Client: How can a nanobody grip a surface where greasy methionines and prolines lie among acidic side chains and exposed backbone? My target is Killer suppression protein HigA from Alphaproteobacteria, possibly just one domain of it.

The target sequence is: MELSFANAAIEKLCSNEREMKRRYGNDGARKLKTRLSELDAADRVGDLAAGNPHQLTGDLAGQYSLRLNGGNRLILAPVPPVPRAEDGSIAWAMVEHVMIMEIGDYHD

The starting nanobody is: EVQLVESGGGLVQAGGSLRLFCAASGFTDNDYAFAWLRQAPGKRREWVALINYDGNTFYADSVKDRFTISRDNAKNTVSLQMNSLKPEDTAIYFCARVDERGRFLWGQGTQVTVSS

Co-folded model of the target and the binder:
Amino acid sequence: MELSFANAAIEKLCSNEREMKRRYGNDGARKLKTRLSELDAADRVGDLAAGNPHQLTGDLAGQYSLRLNGGNRLILAPVPPVPRAEDGSIAWAMVEHVMIMEIGDYHD
Amino acid sequence: EVQLVESGGGLVQAGGSLRLFCAASGFTDNDYAFAWLRQAPGKRREWVALINYDGNTFYADSVKDRFTISRDNAKNTVSLQMNSLKPEDTAIYFCARVDERGRFLWGQGTQVTVSS
Repeated sequence: MELSFANAAIEKLCSNEREMKRRYGNDGARKLKTRLSELDAADRVGDLAAGNPHQLTGDLAGQYSLRLNGGNRLILAPVPPVPRAEDGSIAWAMVEHVMIMEIGDYHD
Repeated sequence: EVQLVESGGGLVQAGGSLRLFCAASGFTDNDYAFAWLRQAPGKRREWVALINYDGNTFYADSVKDRFTISRDNAKNTVSLQMNSLKPEDTAIYFCARVDERGRFLWGQGTQVTVSS
């Protein structure tokens, strides 16, 4: 699916394995690369299986989470046009374009 | 303190135009996305438009070619030009910006009412 990045620093991190290893260690870098490869290969969010993919609530309502190592997560937002279910909620299974918002230790 | 303040809402007849403005303050850099969302009475908040830090723009299908999002990084502002307005565009419009932790923050909103 199509990927965008919330800022230049995240884009650089996601394209640079040395920076991933420096930031998250070898295991964290491997997990992050795997999640990015899975995102790139999937047609839509509904095709994701690994990393306990789920919607976020509270302050991050309308965003989505994939697990990395330990407590680290990859936080996503949908990019318009955002598909909607009949009840008006985000039809995440049909989302084909996501923005990577944050990579780090985040608890919802 | 971080704040987003929307303005430019009002009452307009169908086919008319409005320009919304959003002033962001308290943020430490300009390298994040802005978005406009809207909430019609009895409906969920929906994504209308997004402009990324690199200037790329994205729109909901219902507003594509009628609405234009733009940003002024020097003033830390974003605007939404809304043309060919329809009654179904009636909603509270919220500006949103990503903070340093990847959260979208939004303001109190500005009311747009399109009469037929």

Consultant: It has to cover the nonpolar patches without stranding polar groups away from water. Every structure and binding effect here comes from computer prediction, not measurement. Numbering runs sequentially along each chain, without an antibody scheme.

Client: What does Y59G+R103K do to the starting design?

Consultant: It is predicted to weaken binding. Binder position 59, in CDR2, only grazes target P80 and P81 as either residue. In CDR3, K103 keeps the salt bridge to target D59 but loses arginine's contact with L60. That loss or glycine's added flexibility could be responsible. The starting design remains the current lead.

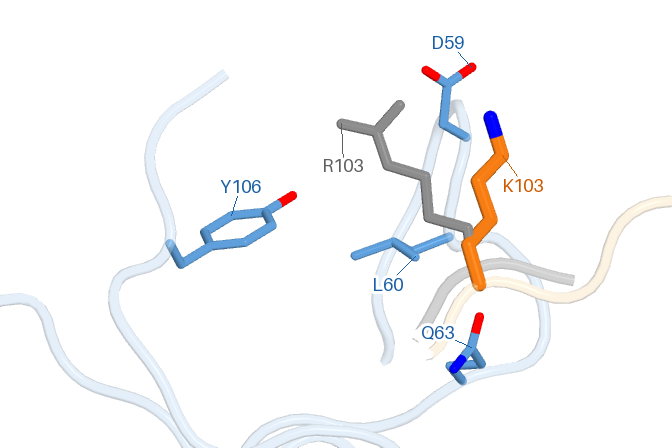
R103K near target D59, L60 and Q63, with the old side chain in gray, the new in orange and target residues in blue. Here and below, any dashes link polar atoms that lie close in one sampled model; the description keeps to bonds found in a majority of the models.

Client: How about L50F+F104Y?

Consultant: This design is expected to be a much weaker binder, with no reliable docking arrangement. In the current lead, L50 of CDR2 rests against target P80 and M99, and F104 of CDR3 against M101. Extra bulk or a hydroxyl may fit these nonpolar spots poorly, but the effects cannot be separated.

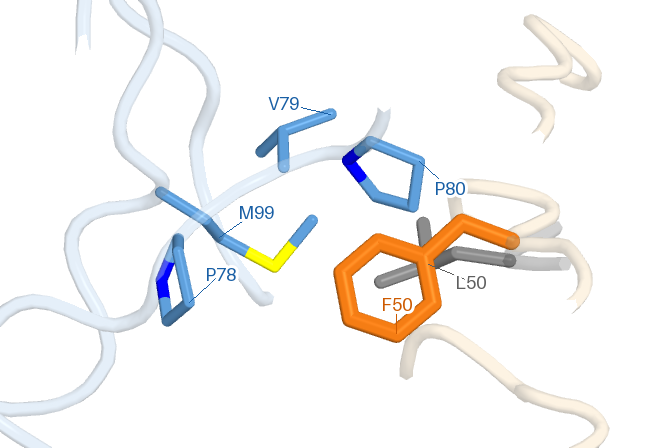
L50F beside target P78, V79, P80 and M99.

Client: And Y53H alone?

Consultant: It is predicted to weaken binding sharply, leaving the complex uncertain. Y53, in CDR2, lies across target A6, N7 and A8 and hydrogen bonds to E11. Histidine's smaller, more polar ring probably covers that stretch less well.

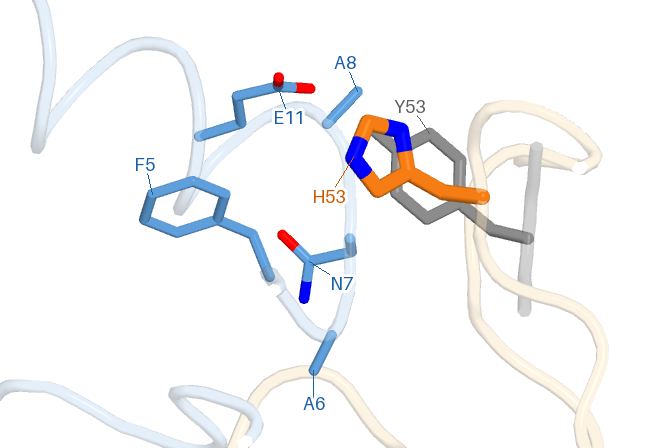
Y53H with target F5, A6, N7, A8 and E11.

Client: What happens with Y53F+V98A?

Consultant: The pair is predicted to strengthen binding and becomes the current lead. F53 still covers target A6, N7 and A8, so the hydrogen bond it gives up to E11 seems dispensable. In CDR3, A98 only brushes target M101, which valine packed against. These contacts do not explain the gain, and neither replacement can take sole credit.

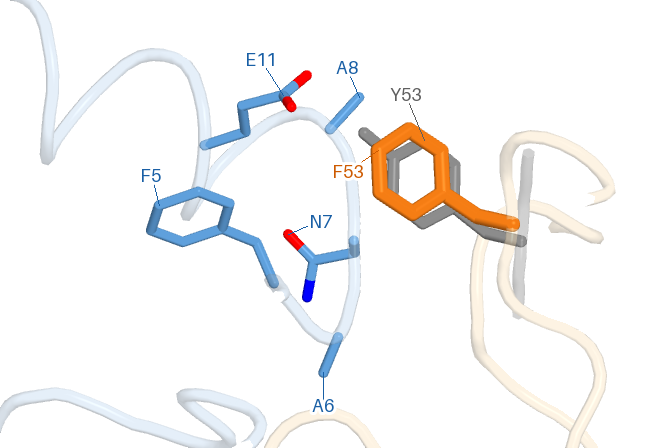
Y53F against target F5 to A8 and E11.

Client: Building on that, what of F58S?

Consultant: Expect a weaker binder. F58, in CDR2, spans target V79, P80 and H97, whereas serine reaches only P80. The likely cost is the nonpolar surface that the ring covered.

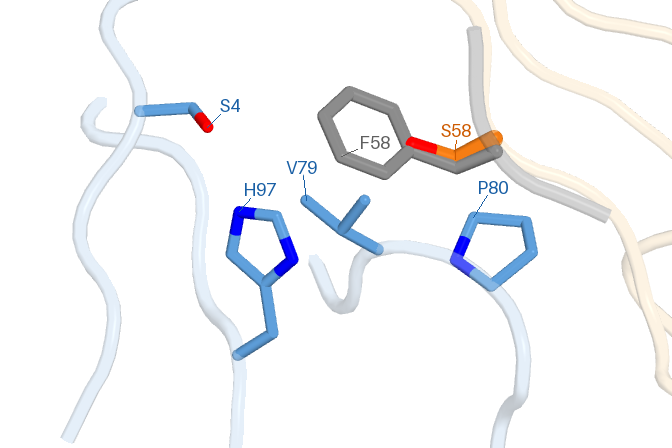
F58S near target S4, V79, P80 and H97.

Client: And F58A+G102L?

Consultant: Together they are predicted to weaken binding greatly, and the model finds no convincing placement. Alanine removes the ring from target V79, P80 and H97. Leucine adds bulk in CDR3, where the backbone of G102 hydrogen bonds to target Q63. Either could disturb the fit.

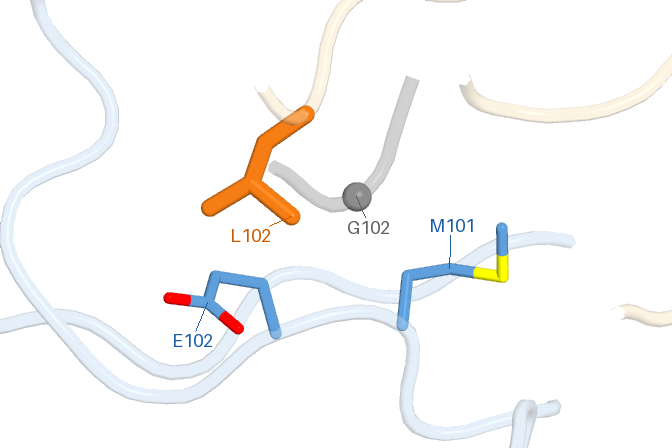
G102L, overlaid on the current lead's pose, beside target M101 and E102.

Client: What about F58Y?

Consultant: Predicted binding is essentially unchanged, so the current lead keeps F58. Tyrosine touches the same target residues, V79, P80 and H97. Set beside serine, this suggests that the aromatic ring matters and an added hydroxyl is simply tolerated.

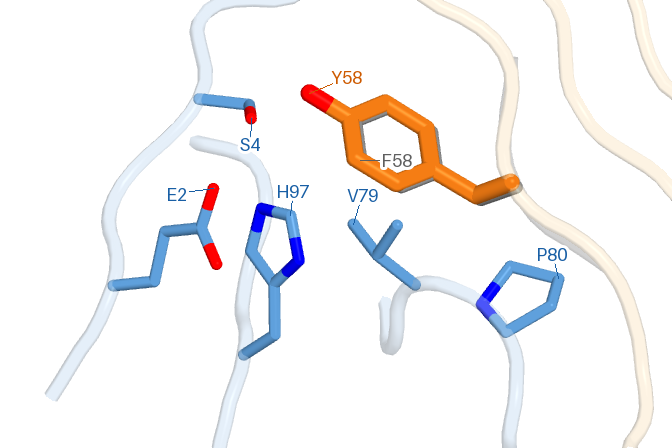
F58Y among target E2, S4, V79, P80 and H97.

Client: In CDR1, how does D31S+Y32L fare?

Consultant: It is expected to be a far weaker binder, with no dependable model of the complex. Binder D31 only skims target A6 and N7, while Y32 leans on N7. Such modest contacts hardly explain so large a drop, though the loop's shape may have changed.

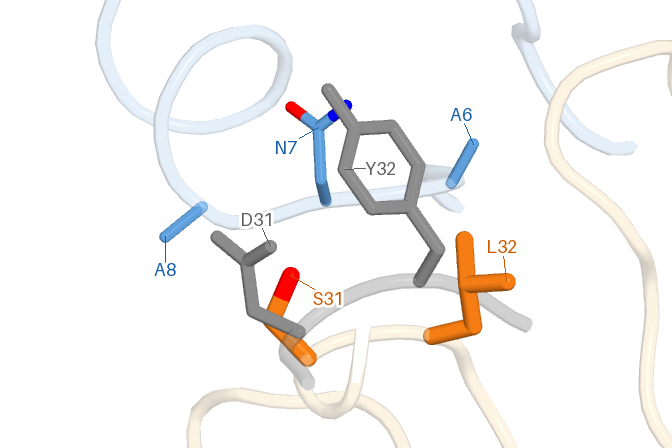
D31S+Y32L near target A6, N7 and A8.

Client: What does L50I+F53I do?

Consultant: It is predicted to weaken binding. I50 keeps target P80 but trades M99 for V79, and I53 touches N7 and E11 while leaving A6 and A8. Nearby contacts shift too: binder N52 hydrogen bonds to target S4 instead of the F5 backbone, and binder D31 gains a backbone bond to A8. Branched side chains may fit less well here, despite being just as greasy.

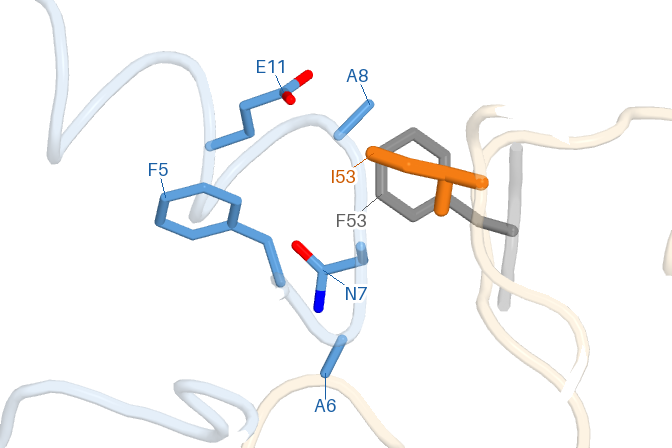
F53I alongside target F5 to A8 and E11.

Client: And R101G, in CDR3?

Consultant: This is expected to be a stronger binder, and it becomes the current lead. The arginine formed a salt bridge with target D108 and a hydrogen bond to the H107 backbone, while glycine merely skirts L60 and E102. Binder R103 also loses its hold on target D59 and L60, but binder A98 now packs against target M101. Perhaps glycine lets the loop settle more comfortably, outweighing salt bridges that exposure to water can make of little value.

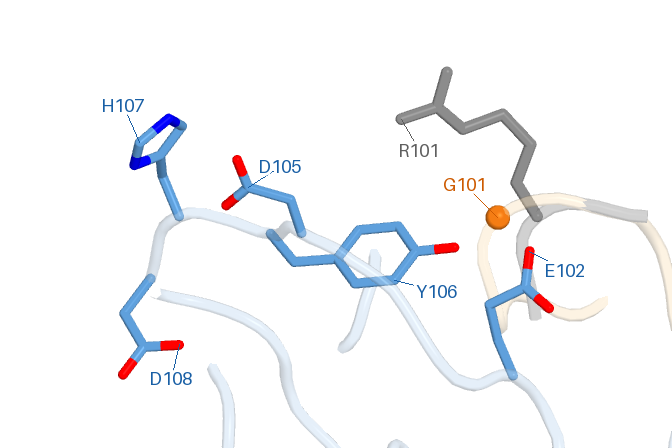
R101G near target E102 and D105 to D108.

Client: What about A33I+F104I?

Consultant: A large weakening of binding is predicted, and the nanobody's position becomes uncertain. A33, in CDR1, sits against target M99 and makes a backbone-to-backbone hydrogen bond with A6. Binder F104 covers target A77 and M101. Isoleucine could crowd the first site or underfill the second.

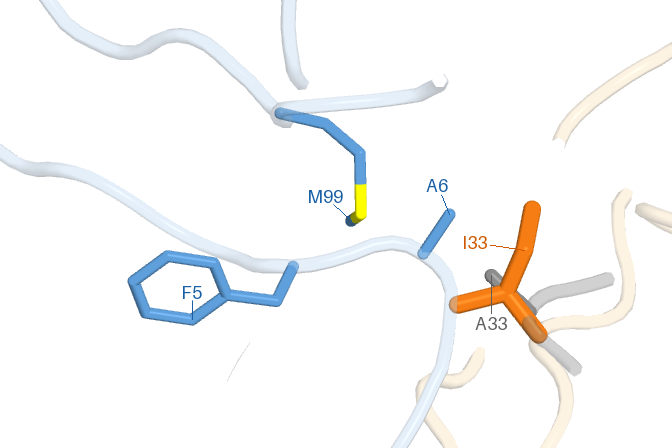
A33I beside target F5, A6 and M99.

Client: How does N52T+N56K come out?

Consultant: These CDR2 replacements are predicted to strengthen binding, and both enter the current lead. T52 gives up asparagine's hydrogen bond to the target F5 backbone and only brushes S4. Position 56 has no lasting target contact before or after. Binder F104 gains target M99, while F53 loses A6. The gain has no clear explanation in these contacts and belongs to the pair.

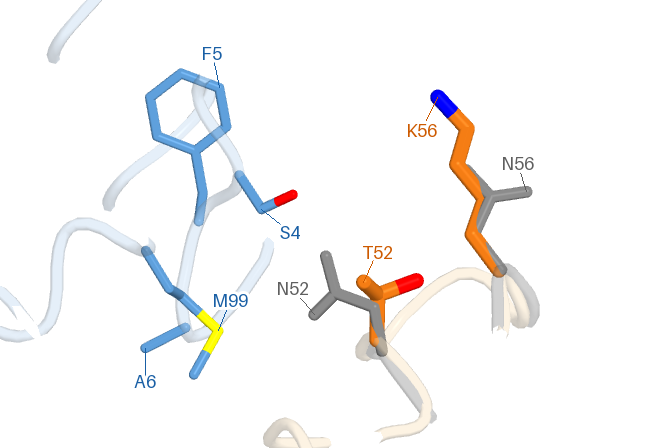
N52T+N56K with target S4, F5, A6 and M99.

Client: And L50V+F58L?

Consultant: That is expected to be a much weaker binder. V50 exchanges target M99 for V79, and L58 keeps V79 and P80 but misses H97. Binder F104 also leaves M99, and D61 leaves P81. A new salt bridge from binder K56 to target E2 apparently cannot make up for the thinner packing.

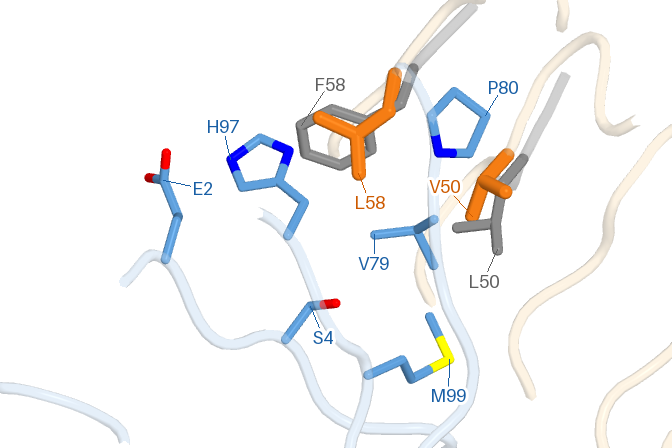
L50V+F58L near target E2, S4, V79, P80, H97 and M99.

Client: What is the effect of Y32T+G102S?

Consultant: The combination is predicted to weaken binding. T32 swaps packing on target N7 for a hydrogen bond to the A6 backbone. S102 keeps the backbone bond to target Q63 and touches target E102, but binder A98 loses target M101. The new polar contacts may not repay the lost packing.

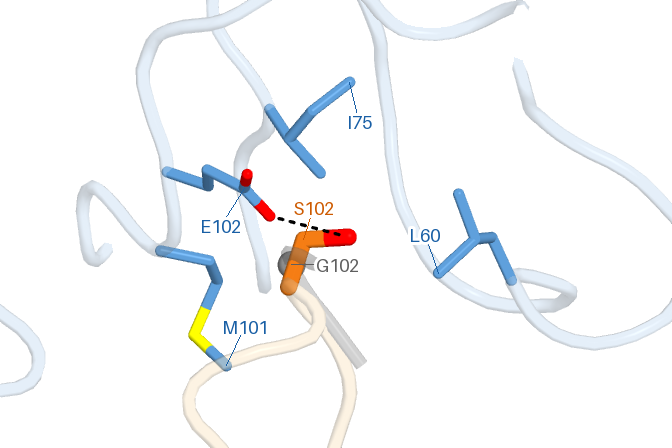
G102S among target L60, I75, M101 and E102.

Client: And G102E by itself?

Consultant: It is predicted to weaken binding severely. The backbone bond to target Q63 survives, but the glutamate presses against nonpolar I75, near the target's own acidic E102, and binder Y32 loses target N7. Since the designs with leucine or serine here also suffer, albeit with other replacements, this spot probably favors having no side chain.

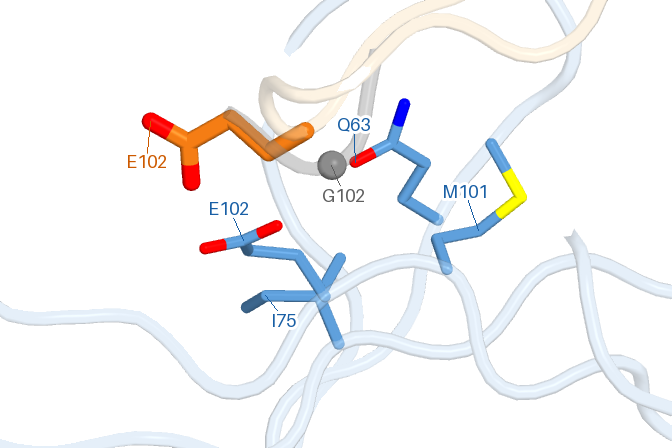
G102E with target Q63, I75, M101 and E102.

Client: What does Y59M do?

Consultant: Binding is expected to stay about the same, and the current lead stands. Like tyrosine, methionine only grazes target P80 and P81. Binder A33 and A98 pick up contact with target A6, to no evident benefit.

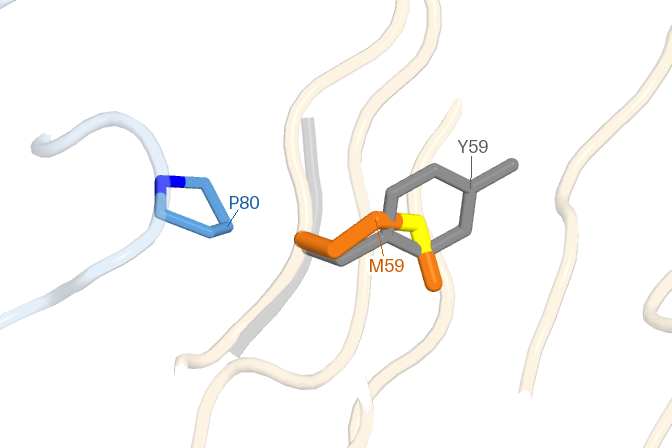
Y59M next to target P80.

Client: How about L50W+R103K?

Consultant: Expect a far weaker binder. W50 keeps target P80 and M99, adds V79 and hydrogen bonds to the P78 backbone. K103 forms a salt bridge with target D59 and packs against L60, both of which arginine now scarcely reaches. Yet binder F58 loses P80 and F104 loses M99. The large indole may displace its neighbors, though the pairing leaves that unproven.

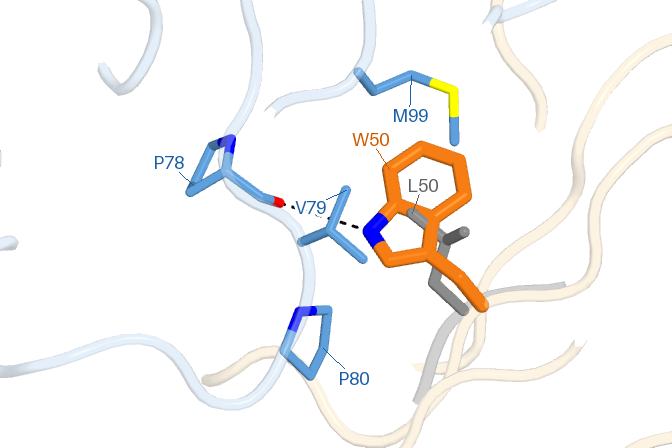
L50W against target P78, V79, P80 and M99.

Client: And D31M+F58Q?

Consultant: Binding is predicted to weaken greatly, with no trustworthy arrangement of the two chains. Binder D31 has only glancing contact with target A6 and N7. Glutamine puts a polar amide where the ring covered target V79, P80 and H97, which echoes F58S, although D31M may contribute.

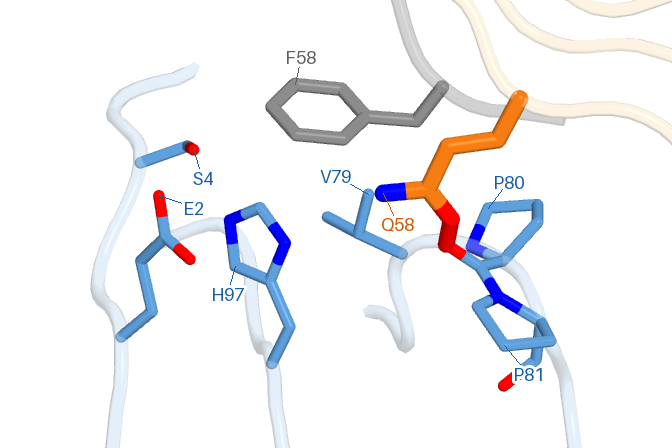
F58Q near target E2, S4, V79, P80, P81 and H97.

Client: What about Y32R+Y59M?

Consultant: Predicted binding hardly changes, so neither replacement is kept. R32 lies against target N7 as tyrosine does, and M59 again just skims P80 and P81. Arginine's length and flat tip may stand in for the ring in a way that leucine and threonine cannot, though both of those came with other replacements.

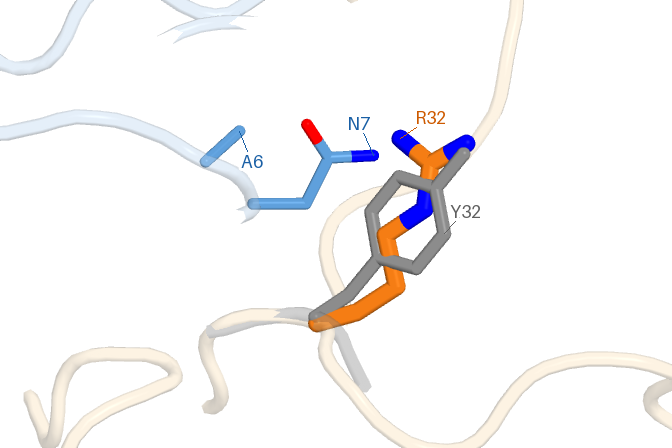
Y32R beside target A6 and N7.

Client: Which design is best overall?

Consultant: The one carrying N52T+Y53F+N56K+V98A+R101G. It is expected to be a much stronger binder than the start, and its interface is modelled with confidence.

Its sequence is: EVQLVESGGGLVQAGGSLRLFCAASGFTDNDYAFAWLRQAPGKRREWVALITFDGKTFYADSVKDRFTISRDNAKNTVSLQMNSLKPEDTAIYFCARADEGGRFLWGQGTQVTVSS

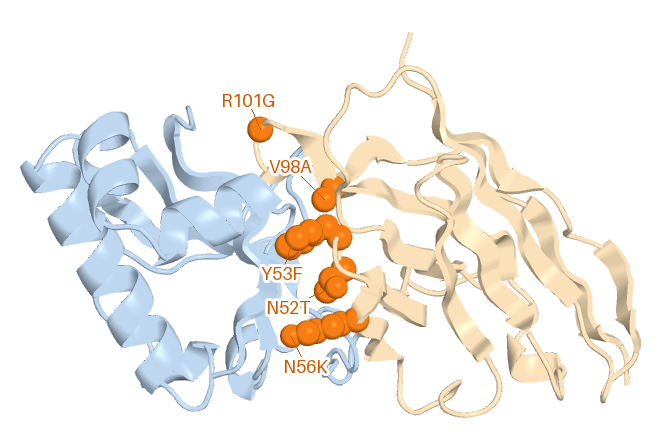
The final complex, with the target in pale blue, the binder in pale orange and side chains that differ from the start as orange spheres.

Client: So what does this target want from a binder?

Consultant: The predictions favor well-fitted nonpolar packing. That means an aromatic ring at binder position 58 over target V79, P80 and H97, and phenylalanine at 53 along target F5, N7, A8 and E11. They also favor keeping binder L50 against P80 and M99, small A33 by A6 and M99, and F104 across A77, M99 and M101, although those positions only change in pairs. From the framework, W47 rests on target P78 and V82, and R44 hydrogen bonds to the D87 backbone; neither is varied.

In CDR3, they favor glycine at 101 and 102, whose backbones bond to target E102 and Q63 in the final model. Binder position 32 accepts tyrosine or arginine against target N7, and 59 accepts tyrosine or methionine. They argue against histidine at 53, small or polar substitutes for the ring at 58, an acid at 102, and gaining salt bridges at the expense of packing around target P80 and M99.